Researcher: Let's start with the molecules. The target is a KTSC domain-containing protein from Paraburkholderia, possibly just one domain of it, and the binder is a nanobody.
Target sequence: METNHITLDSVESSQIGAIGHDPLTNTLAMQFKAKKDAPVYHYANVDAAMFEALKTAESVGKHFATHIKAFPQKYPCTRIPAPEVEV
Starting binder sequence: QVQLVETGGGLVQAGGSLRLSCATSGFIFDEDVMGWYRQAPGKERELVASILNDGGAYYADSVKGRFTISRDNAKNTISLEMNSLKPDDTAVYYCNIAPLDPDEEPNWGQGTQVTVSS

Predicted structure:
């Protein structure tokens, strides 16, 4: 199924390259520092307050690890392959 | 390359305590998540507790107040102290170290059996 495109902005992290958020669907989008064509991961149930806390954290990577990744039942993850050219 | 060895499992009476240890070798990156997971027969593996390099710790709701995760950087170990054990805690317990990127393979140990008798 096609998902909405979420704009990603770069962040300073040893493992995370970019993050974004769709407040209409409460979806966190994350792209890790990987080789070309890295997939985007969507984490559900991330509201705007949680995203803002992540975005403004002293360490985005530590914040994500401790508050989101550690709780996969609360924030289920979906892998989105790298974007293709749109029609 | 990181290798993980779990110890400390066994049979314990309900209400009892066990302390699991996970010896780690190799380099652990600052943002890596270390943790304990468990898997009971016929169930999916679930997160029990996690700990970051700086000692910040998080717990599943089902074990809060009963389990304590800790880290000893001098010995390259992480530990899970389990108190007030219940038969529902019966599972194979796995230590792991996972990068944040889900495409990266987590480092898992072989697991240690914990059995809690009623």
């Amino acid at each position: 199924m096609e998902t909405n495109h979420i704009t990603l902005d770069s962040v300073e992290s040893s493992q995370i390259g970019a993050i974004g958020h769709d407040p209409l669907t409460n979806t966190l989008a994350m792209q890790f520092k990987a080789k070309k064509d890295a997939p985007v991961y969507h984490y559900a149930n991330v509201d705007a307050a949680m995203f803002e806390a992540l975005k403004t954290a002293e360490s985005v990577g530590k914040h994500f690890a401790t508050h989101i990744k550690a709780f996969p039942q609360k924030y289920p993850c979906t892998r989105i392959p790298a974007p293709e050219v749109e029609v | 390359q990181v290798q993980l060895v779990e110890t400390g499992g066994g049979l314990v009476q309900a209400g009892g305590s066990l302390r699991l240890s996970c010896a780690t070798s190799g380099f652990i990156f600052d943002e890596d998540v270390m943790g304990w997971y468990r898997q009971a027969p016929g169930k999916e593996r679930e997160l029990v507790a996690s700990i970051l390099n700086d000692g910040g710790a998080y717990y599943a709701d089902s074990v809060k107040g009963r389990f304590t995760i800790s880290r000893d950087n001098a010995k390259n170990t992480i530990s899970l102290e389990m108190n007030s054990l219940k038969p529902d805690d019966t599972a194979v317990y796995y230590c792991n170290i996972a990068p944040l990127d889900p495409d990266e393979e987590p480092n898992w140990g072989q697991g240690t059996q914990v059995t809690v008798s009623s």
How does the starting design sit on the target?

Modeller: The model gives it no placement worth trusting, so I can't say which target residues it meets. Every pose and every binding effect we discuss is computed by a model; none is a laboratory measurement.

Researcher: Trial 1 makes three swaps, one in CDR1 and two in CDR2. Which way does affinity for the target move with F29->D/L52->N/G56->E?

Modeller: Upward, by prediction, and plainly so. A readable pose now appears. The binder's D29 hydrogen-bonds to the target's S14 and Q15 and rests against Q15, while N52 and E56 only graze T66. Trading a greasy F29 for a charged, polar side chain probably suits those polar partners, though the three swaps aren't separated. All three carry forward into the parent.

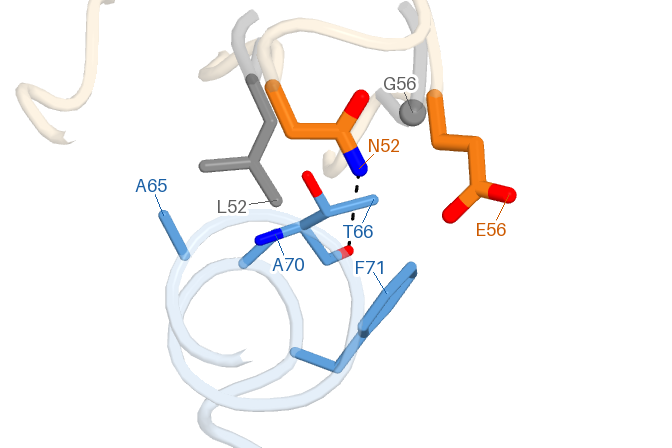
Close-up of L52->N/G56->E, the old binder laid onto the new pose, with old side chains gray, new ones orange and target residues A65, T66, A70 and F71 blue. In every panel, a dashed line is a polar contact in that particular model; the text counts only contacts that most of the models share.

Researcher: Trial 2 touches CDR2 once and CDR3 twice. True or false: E56->F/P99->W/P102->L costs the binder some of its binding?

Modeller: True; a large loss is predicted. In the parent, P102 lies against the target's F32 and Y41, P99 skims Q15 and K69, and E56 skims T66. With the swaps, the pose is too uncertain to read any of these. Losing the proline that meets two aromatic residues may contribute, but the blame can't be divided. The parent stands.

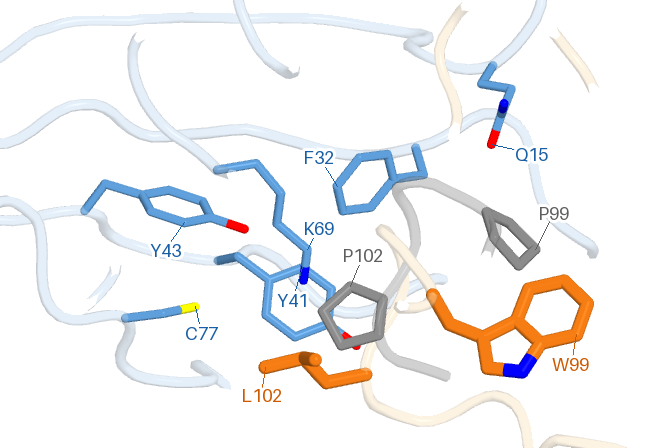
Close-up of P102->L/P99->W, with target residues Q15, F32, Y41, Y43, K69 and C77.

Researcher: For trial 3, I'd be obliged if you could tell me whether D29->E/D32->P/D101->G improves affinity. That is two swaps in CDR1 and one in CDR3.

Modeller: No, predicted affinity drops a long way. The parent's D29 bonds to S14 and Q15, D32 hydrogen-bonds to Q15, and D101 packs against F32. The variant has no dependable pose. One likely factor is that proline's side chain can't replace D32's hydrogen bond. The parent is unchanged.

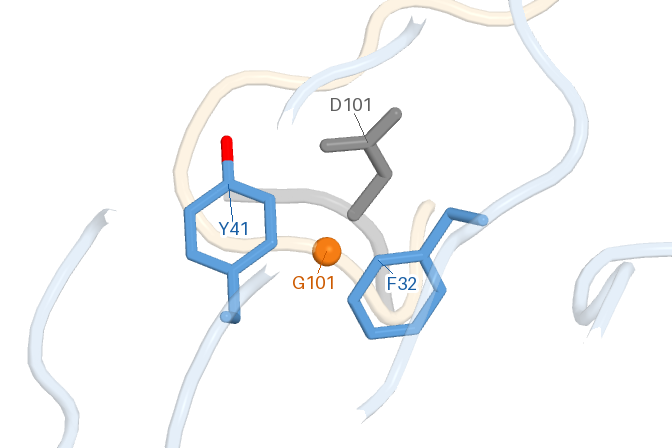
Close-up of D101->G, with target residues F32 and Y41.

Researcher: Trial 4 has one CDR2 swap and two in CDR3. If the binder carried Y58->N/D101->F/D103->N, would binding get stronger?

Modeller: No, it is expected to stay about the same. F101 keeps the packing on F32 and adds Y41. N103 only brushes Y41, where D103 had a hydrogen bond to Y41 and a salt bridge with R79. N58 lightly touches T66, A70 and F71, where Y58 had no steady contact. Perhaps the added aromatic packing offsets the lost charge pairing. None of these swaps is kept.

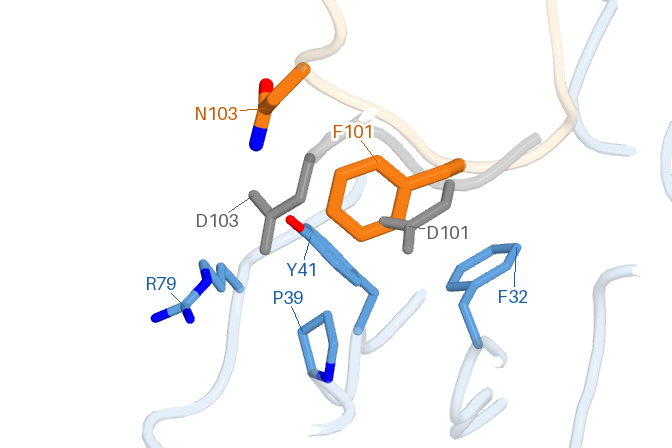
Close-up of D101->F/D103->N, with target residues F32, P39, Y41 and R79.

Researcher: Trial 5 returns to the same two loops. Which direction does affinity take with Y58->F/D101->G/P102->Q?

Modeller: Downward, according to the prediction. D101 and P102 both lie against F32 in the parent, and P102 also meets Y41; Y58 does nothing steady. The new pose is unreliable, so the replacements can't be read. Glycine has no side chain to pack on F32, which may be part of the loss. The parent remains as it was.

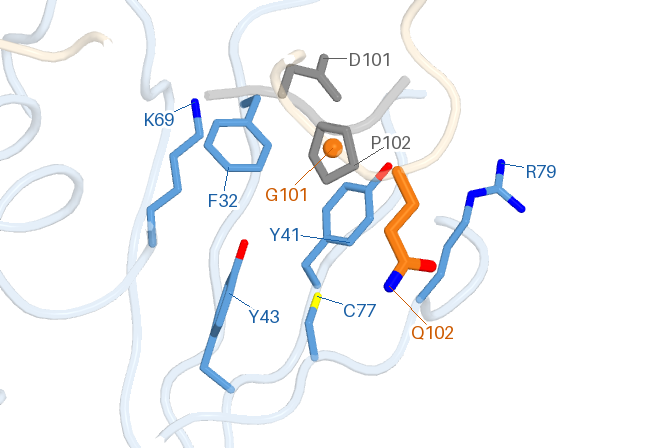
Close-up of P102->Q/D101->G, with target residues F32, Y41, Y43, K69, C77 and R79.

Researcher: Trial 6: true or false, N52->M/P102->L/D103->V, one swap in CDR2 and two in CDR3, would cost binding?

Modeller: True, and the predicted loss is large. N52 merely grazes T66, but P102 packs on F32 and Y41, and D103 hydrogen-bonds to Y41 and pairs with R79. No trustworthy contacts survive in the variant. Valine can neither pair with a positive charge nor hydrogen-bond through its side chain, a plausible part of the trouble. The parent holds.

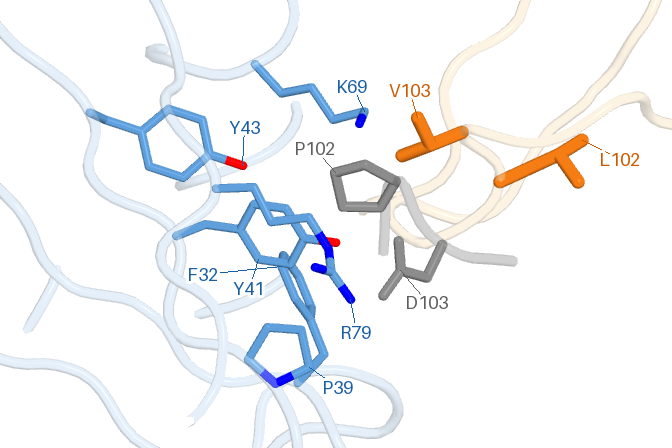
Close-up of D103->V/P102->L, the variant laid onto the earlier design's pose, with target residues F32, P39, Y41, Y43, K69 and R79.

Researcher: In trial 7, does D29->F/E31->D/N53->S improve affinity? The first two are in CDR1, the third in CDR2.

Modeller: No, it is predicted to drop. The parent's E31 is busy: it hydrogen-bonds to S13, S14 and the backbone of Q15, and packs on S14, Q15 and G61. D29 bonds to S14 and Q15, and N53 just touches K62. The variant's placement is unclear. Phenylalanine can't make D29's side-chain hydrogen bonds, which probably hurts. We keep the parent.

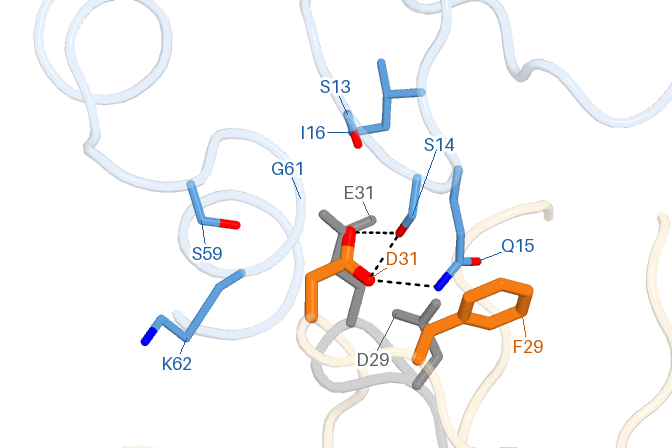
Close-up of E31->D/D29->F, with target residues S13, S14, Q15, I16, S59, G61 and K62.

Researcher: Trial 8 swaps one CDR1 residue and two in CDR2. Would D29->P/N52->K/Y58->M make binding stronger?

Modeller: No, the model expects it to weaken. D29's bonds to S14 and Q15 are the main contacts at stake, since N52 only skims T66 and Y58 has no steady partner. Nothing reliable can be read afterwards. Proline, like phenylalanine, lacks a side chain that could hydrogen-bond there, so the same inference fits. The parent is untouched.

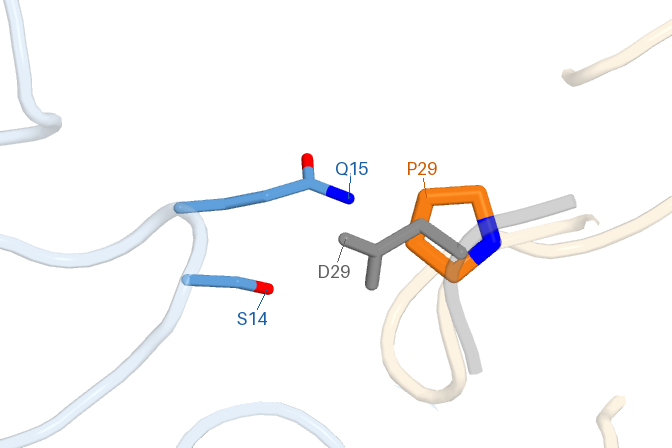
Close-up of D29->P, the variant laid onto the earlier design's pose, with target residues S14 and Q15.

Researcher: Trial 9 is a pair, one in CDR1 and one in CDR3. Where does affinity go with E31->D/P99->G?

Modeller: Downward, by prediction. E31's network with S13, S14, Q15 and G61 is again at stake, along with P99's faint touch on Q15 and K69. The new pose is not dependable. Aspartate keeps the negative charge but is shorter, so it may not serve as many partners. Neither swap is adopted.

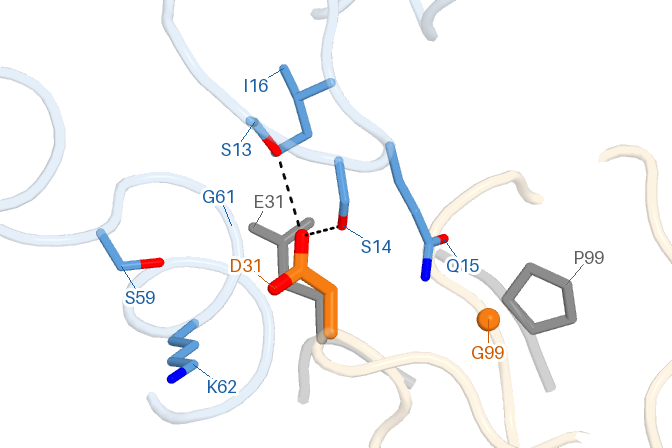
Close-up of E31->D/P99->G, with target residues S13, S14, Q15, I16, S59, G61 and K62.

Researcher: Trial 10: true or false, Y58->L/P99->H, in CDR2 and CDR3, would cost binding?

Modeller: False; it is predicted to gain, plainly. L58 lightly touches A70 and F71, where Y58 had no steady contact. H99 touches Q15 and K69 as faintly as P99 did. A greasy leucine plausibly suits A70 and F71, though contacts this light don't fully explain the gain. Both swaps join the parent.

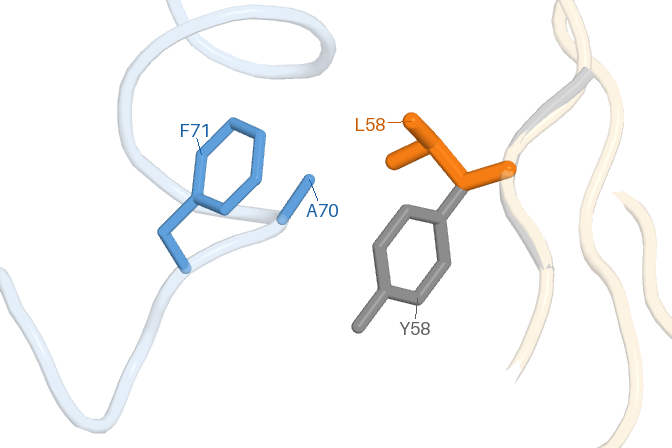
Close-up of Y58->L, the old binder laid onto the new pose, with target residues A70 and F71.

Researcher: Trial 11 has one CDR2 swap and two in CDR3. Does N53->S/A98->I/D103->E improve affinity?

Modeller: Yes, a plain improvement is predicted. S53 hydrogen-bonds to K62, which N53 only grazed. I98 packs on K69 and A70, where A98 had no steady contact; its larger nonpolar side chain probably helps. E103 keeps the hydrogen bond to Y41 and the salt bridge with R79, and now packs on Y41 too. Elsewhere D30 gains a salt bridge with K62, while N52 loses its bond to T66 and L100 its packing on F32. All three swaps enter the parent.

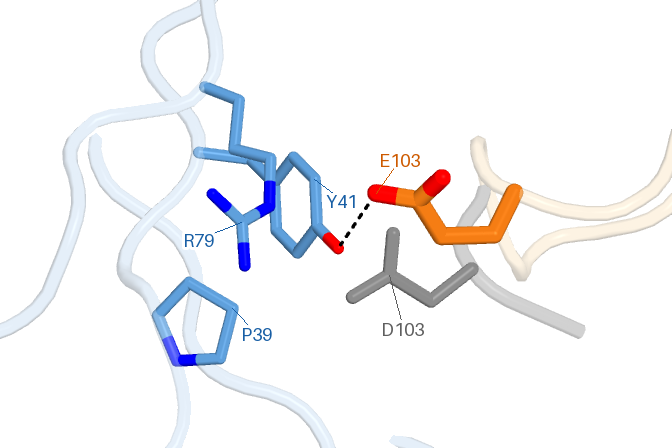
Close-up of D103->E, with target residues P39, Y41 and R79.

Researcher: Trial 12 makes two swaps in CDR1 and one in CDR3. If the binder carried E31->D/D32->N/L100->D, would it bind more strongly?

Modeller: No, it is predicted to weaken greatly. D31 bonds to S14 and S59 but loses S13 and the backbones of S14 and Q15. N32 keeps its bond to Q15. D100 still packs on I16 and F64 and adds a bond to A65's backbone, yet D29 loses Q15 and D30 loses its salt bridge with K62. A charged D100 beside nonpolar I16 and F64 may be costly. The parent stays.

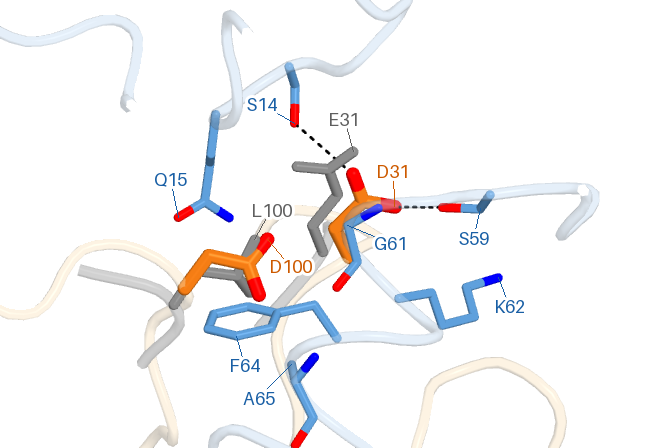
Close-up of L100->D/E31->D, with target residues S14, Q15, S59, G61, K62, F64 and A65.

Researcher: Trial 13 is one CDR1 swap and two in CDR3. Which way does D30->Y/L100->Q/E103->D push affinity?

Modeller: Downward, the model predicts. Y30 packs on S14 but, being uncharged, can't keep D30's salt bridge with K62, a likely part of the loss. Q100 gives up I16 and A65 and picks up F32. D103 holds Y41 and R79 and even adds a salt bridge with K35, so that contact doesn't account for the drop. The parent is retained.

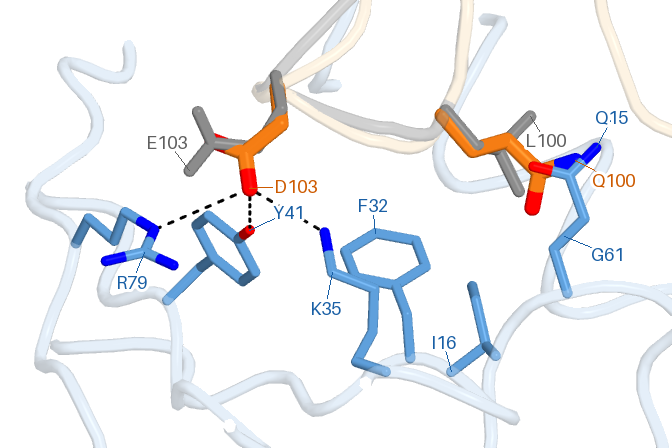
Close-up of L100->Q/E103->D, with target residues Q15, I16, F32, K35, Y41, G61 and R79.

Researcher: Trial 14 puts one swap in each CDR. True or false: D30->E/S50->L/I98->L would cost binding?

Modeller: True, a loss is predicted. E30 only brushes K62, without D30's salt bridge. L50 shifts a faint touch from T66 to A70, and the framework residue L47 no longer packs on F71. L98 packs on K69 and A70 just as I98 did. The weakened charge pairing at K62 is a reasonable suspect. No swap is carried on.

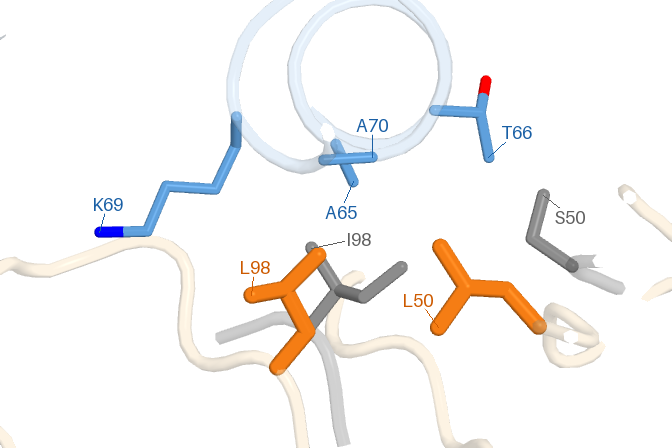
Close-up of I98->L/S50->L, with target residues A65, T66, K69 and A70.

Researcher: Trial 15 pairs a CDR1 swap with one in CDR2. Does D30->E/L58->Y improve affinity?

Modeller: No, predicted affinity drops. This time E30 keeps the salt bridge with K62. Y58 still packs on F71 but leaves T66, where L58 also packed, and D54 stops packing on K62. These changes are modest and don't clearly explain the result. The parent is still the one to beat.

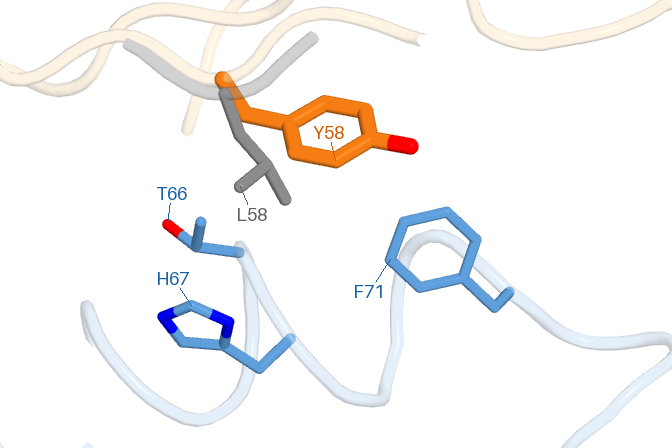
Close-up of L58->Y, with target residues T66, H67 and F71.

Researcher: Trial 16 has one CDR2 swap and two in CDR3. Would L58->I/L100->G/E104->D strengthen binding?

Modeller: Yes, it is predicted to get plainly stronger. G100 abandons L100's packing on Q15, I16, G61, F64 and A65, but its backbone hydrogen-bonds to Q15 and K69. I58 keeps F71 and drops T66; D104 just touches K35. E31 gains packing on Q15 and K62. Perhaps having no side chain at 100 favors those backbone bonds. The three swaps go into the parent.

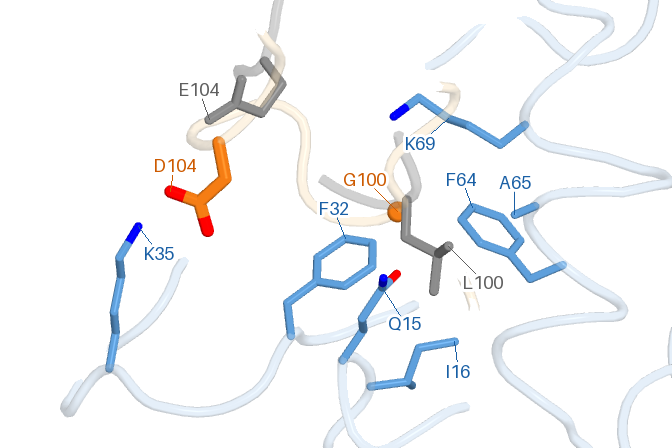
Close-up of L100->G/E104->D, with target residues Q15, I16, F32, K35, F64, A65 and K69.

Researcher: Trial 17 revisits two of those positions. Where does affinity move with I58->Y/G100->R?

Modeller: Downward, and far, by prediction. Y58 still packs on F71. R100 packs on Q15, F32, G61, F64 and A65, but the backbone bonds to Q15 and K69 disappear, as do H99's bond to Q15 and E31's packing on Q15 and K62. The bulky arginine probably disturbs its neighbors more than its own packing repays. The parent keeps I58 and G100.

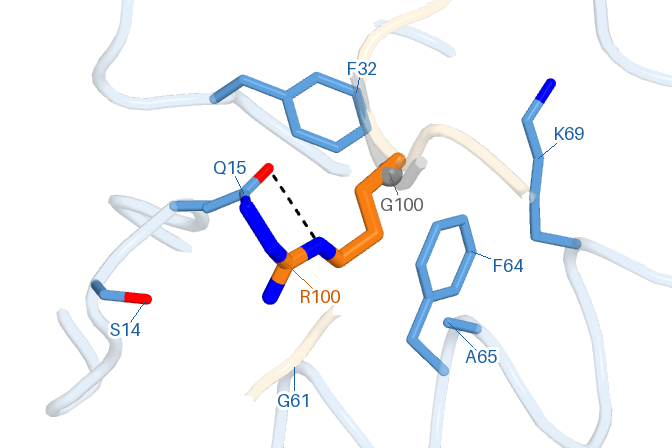
Close-up of G100->R, with target residues S14, Q15, F32, G61, F64, A65 and K69.

Researcher: Trial 18 places one swap in each CDR. True or false: E31->W/E56->M/D101->G would cost binding?

Modeller: True, with a large predicted loss. In the parent, E31 bonds to S13, S14 and Q15, E56 hydrogen-bonds to H67, and D101 packs on F32 and pairs with K35. The variant's pose can't be trusted. All three swaps remove a negative charge, and none of the new side chains can restore the salt bridge with K35, which likely matters. The parent is unchanged.

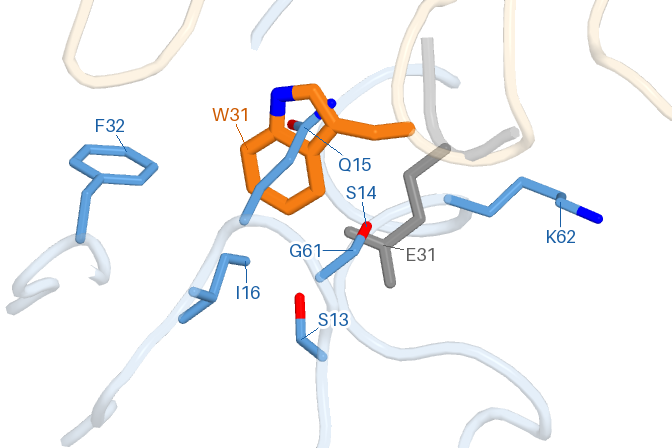
Close-up of E31->W, the variant laid onto the earlier design's pose, with target residues S13, S14, Q15, I16, F32, G61 and K62.

Researcher: So which design finishes on top?

Modeller: The one from trial 16, predicted to bind far better than the start, with a confident modelled interface. Whether it really binds is unknown.
Final binder sequence: QVQLVETGGGLVQAGGSLRLSCATSGFIDDEDVMGWYRQAPGKERELVASINSDGEAIYADSVKGRFTISRDNAKNTISLEMNSLKPDDTAVYYCNIIHGDPEDEPNWGQGTQVTVSS

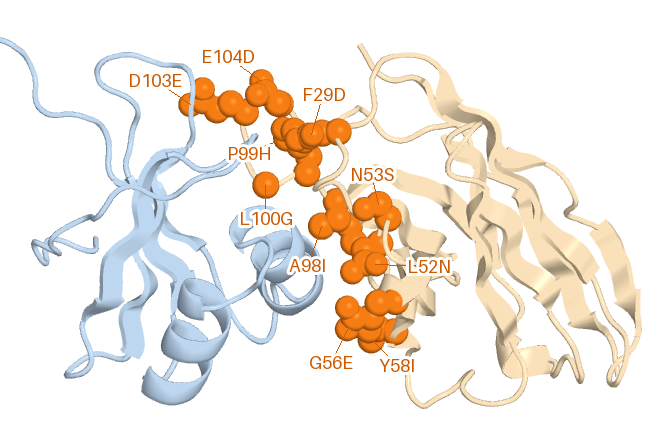
The whole final complex, target pale blue and binder pale orange, with the side chains that differ from the start as orange spheres.

Researcher: What does this target want from a binder?

Modeller: The predictions favor an acidic CDR1. D29, E31 and D32 hydrogen-bond around the target's S13, S14 and Q15, while D30 pairs with K62. Every set that changes one of these four fares worse, even D29->E and E31->D, though always alongside other swaps.

Acidic side chains also suit the target's other positive charges: D54 at K62, D101 at K35, E103 at K35 and R79, and E105 at K69. E56 bonds to H67. The D103->N set holds steady, so no single charge pair is proven essential.

Small, greasy contacts complete the surface. I58 packs on F71, I98 on A65, K69 and A70, and P102 on F32 and Y41. At 58, leucine and isoleucine appear in gains, and a return to tyrosine only in losses. At 100, the predictions favor glycine, with its backbone bonded to Q15 and K69; the aspartate, glutamine and arginine sets all lose.

Best avoided, then, are uncharged replacements in CDR1, glycine at 101, leucine or glutamine at 102, and a bulky side chain at 100. Because these swaps were tested in groups, each is a leaning of the predictions rather than a rule.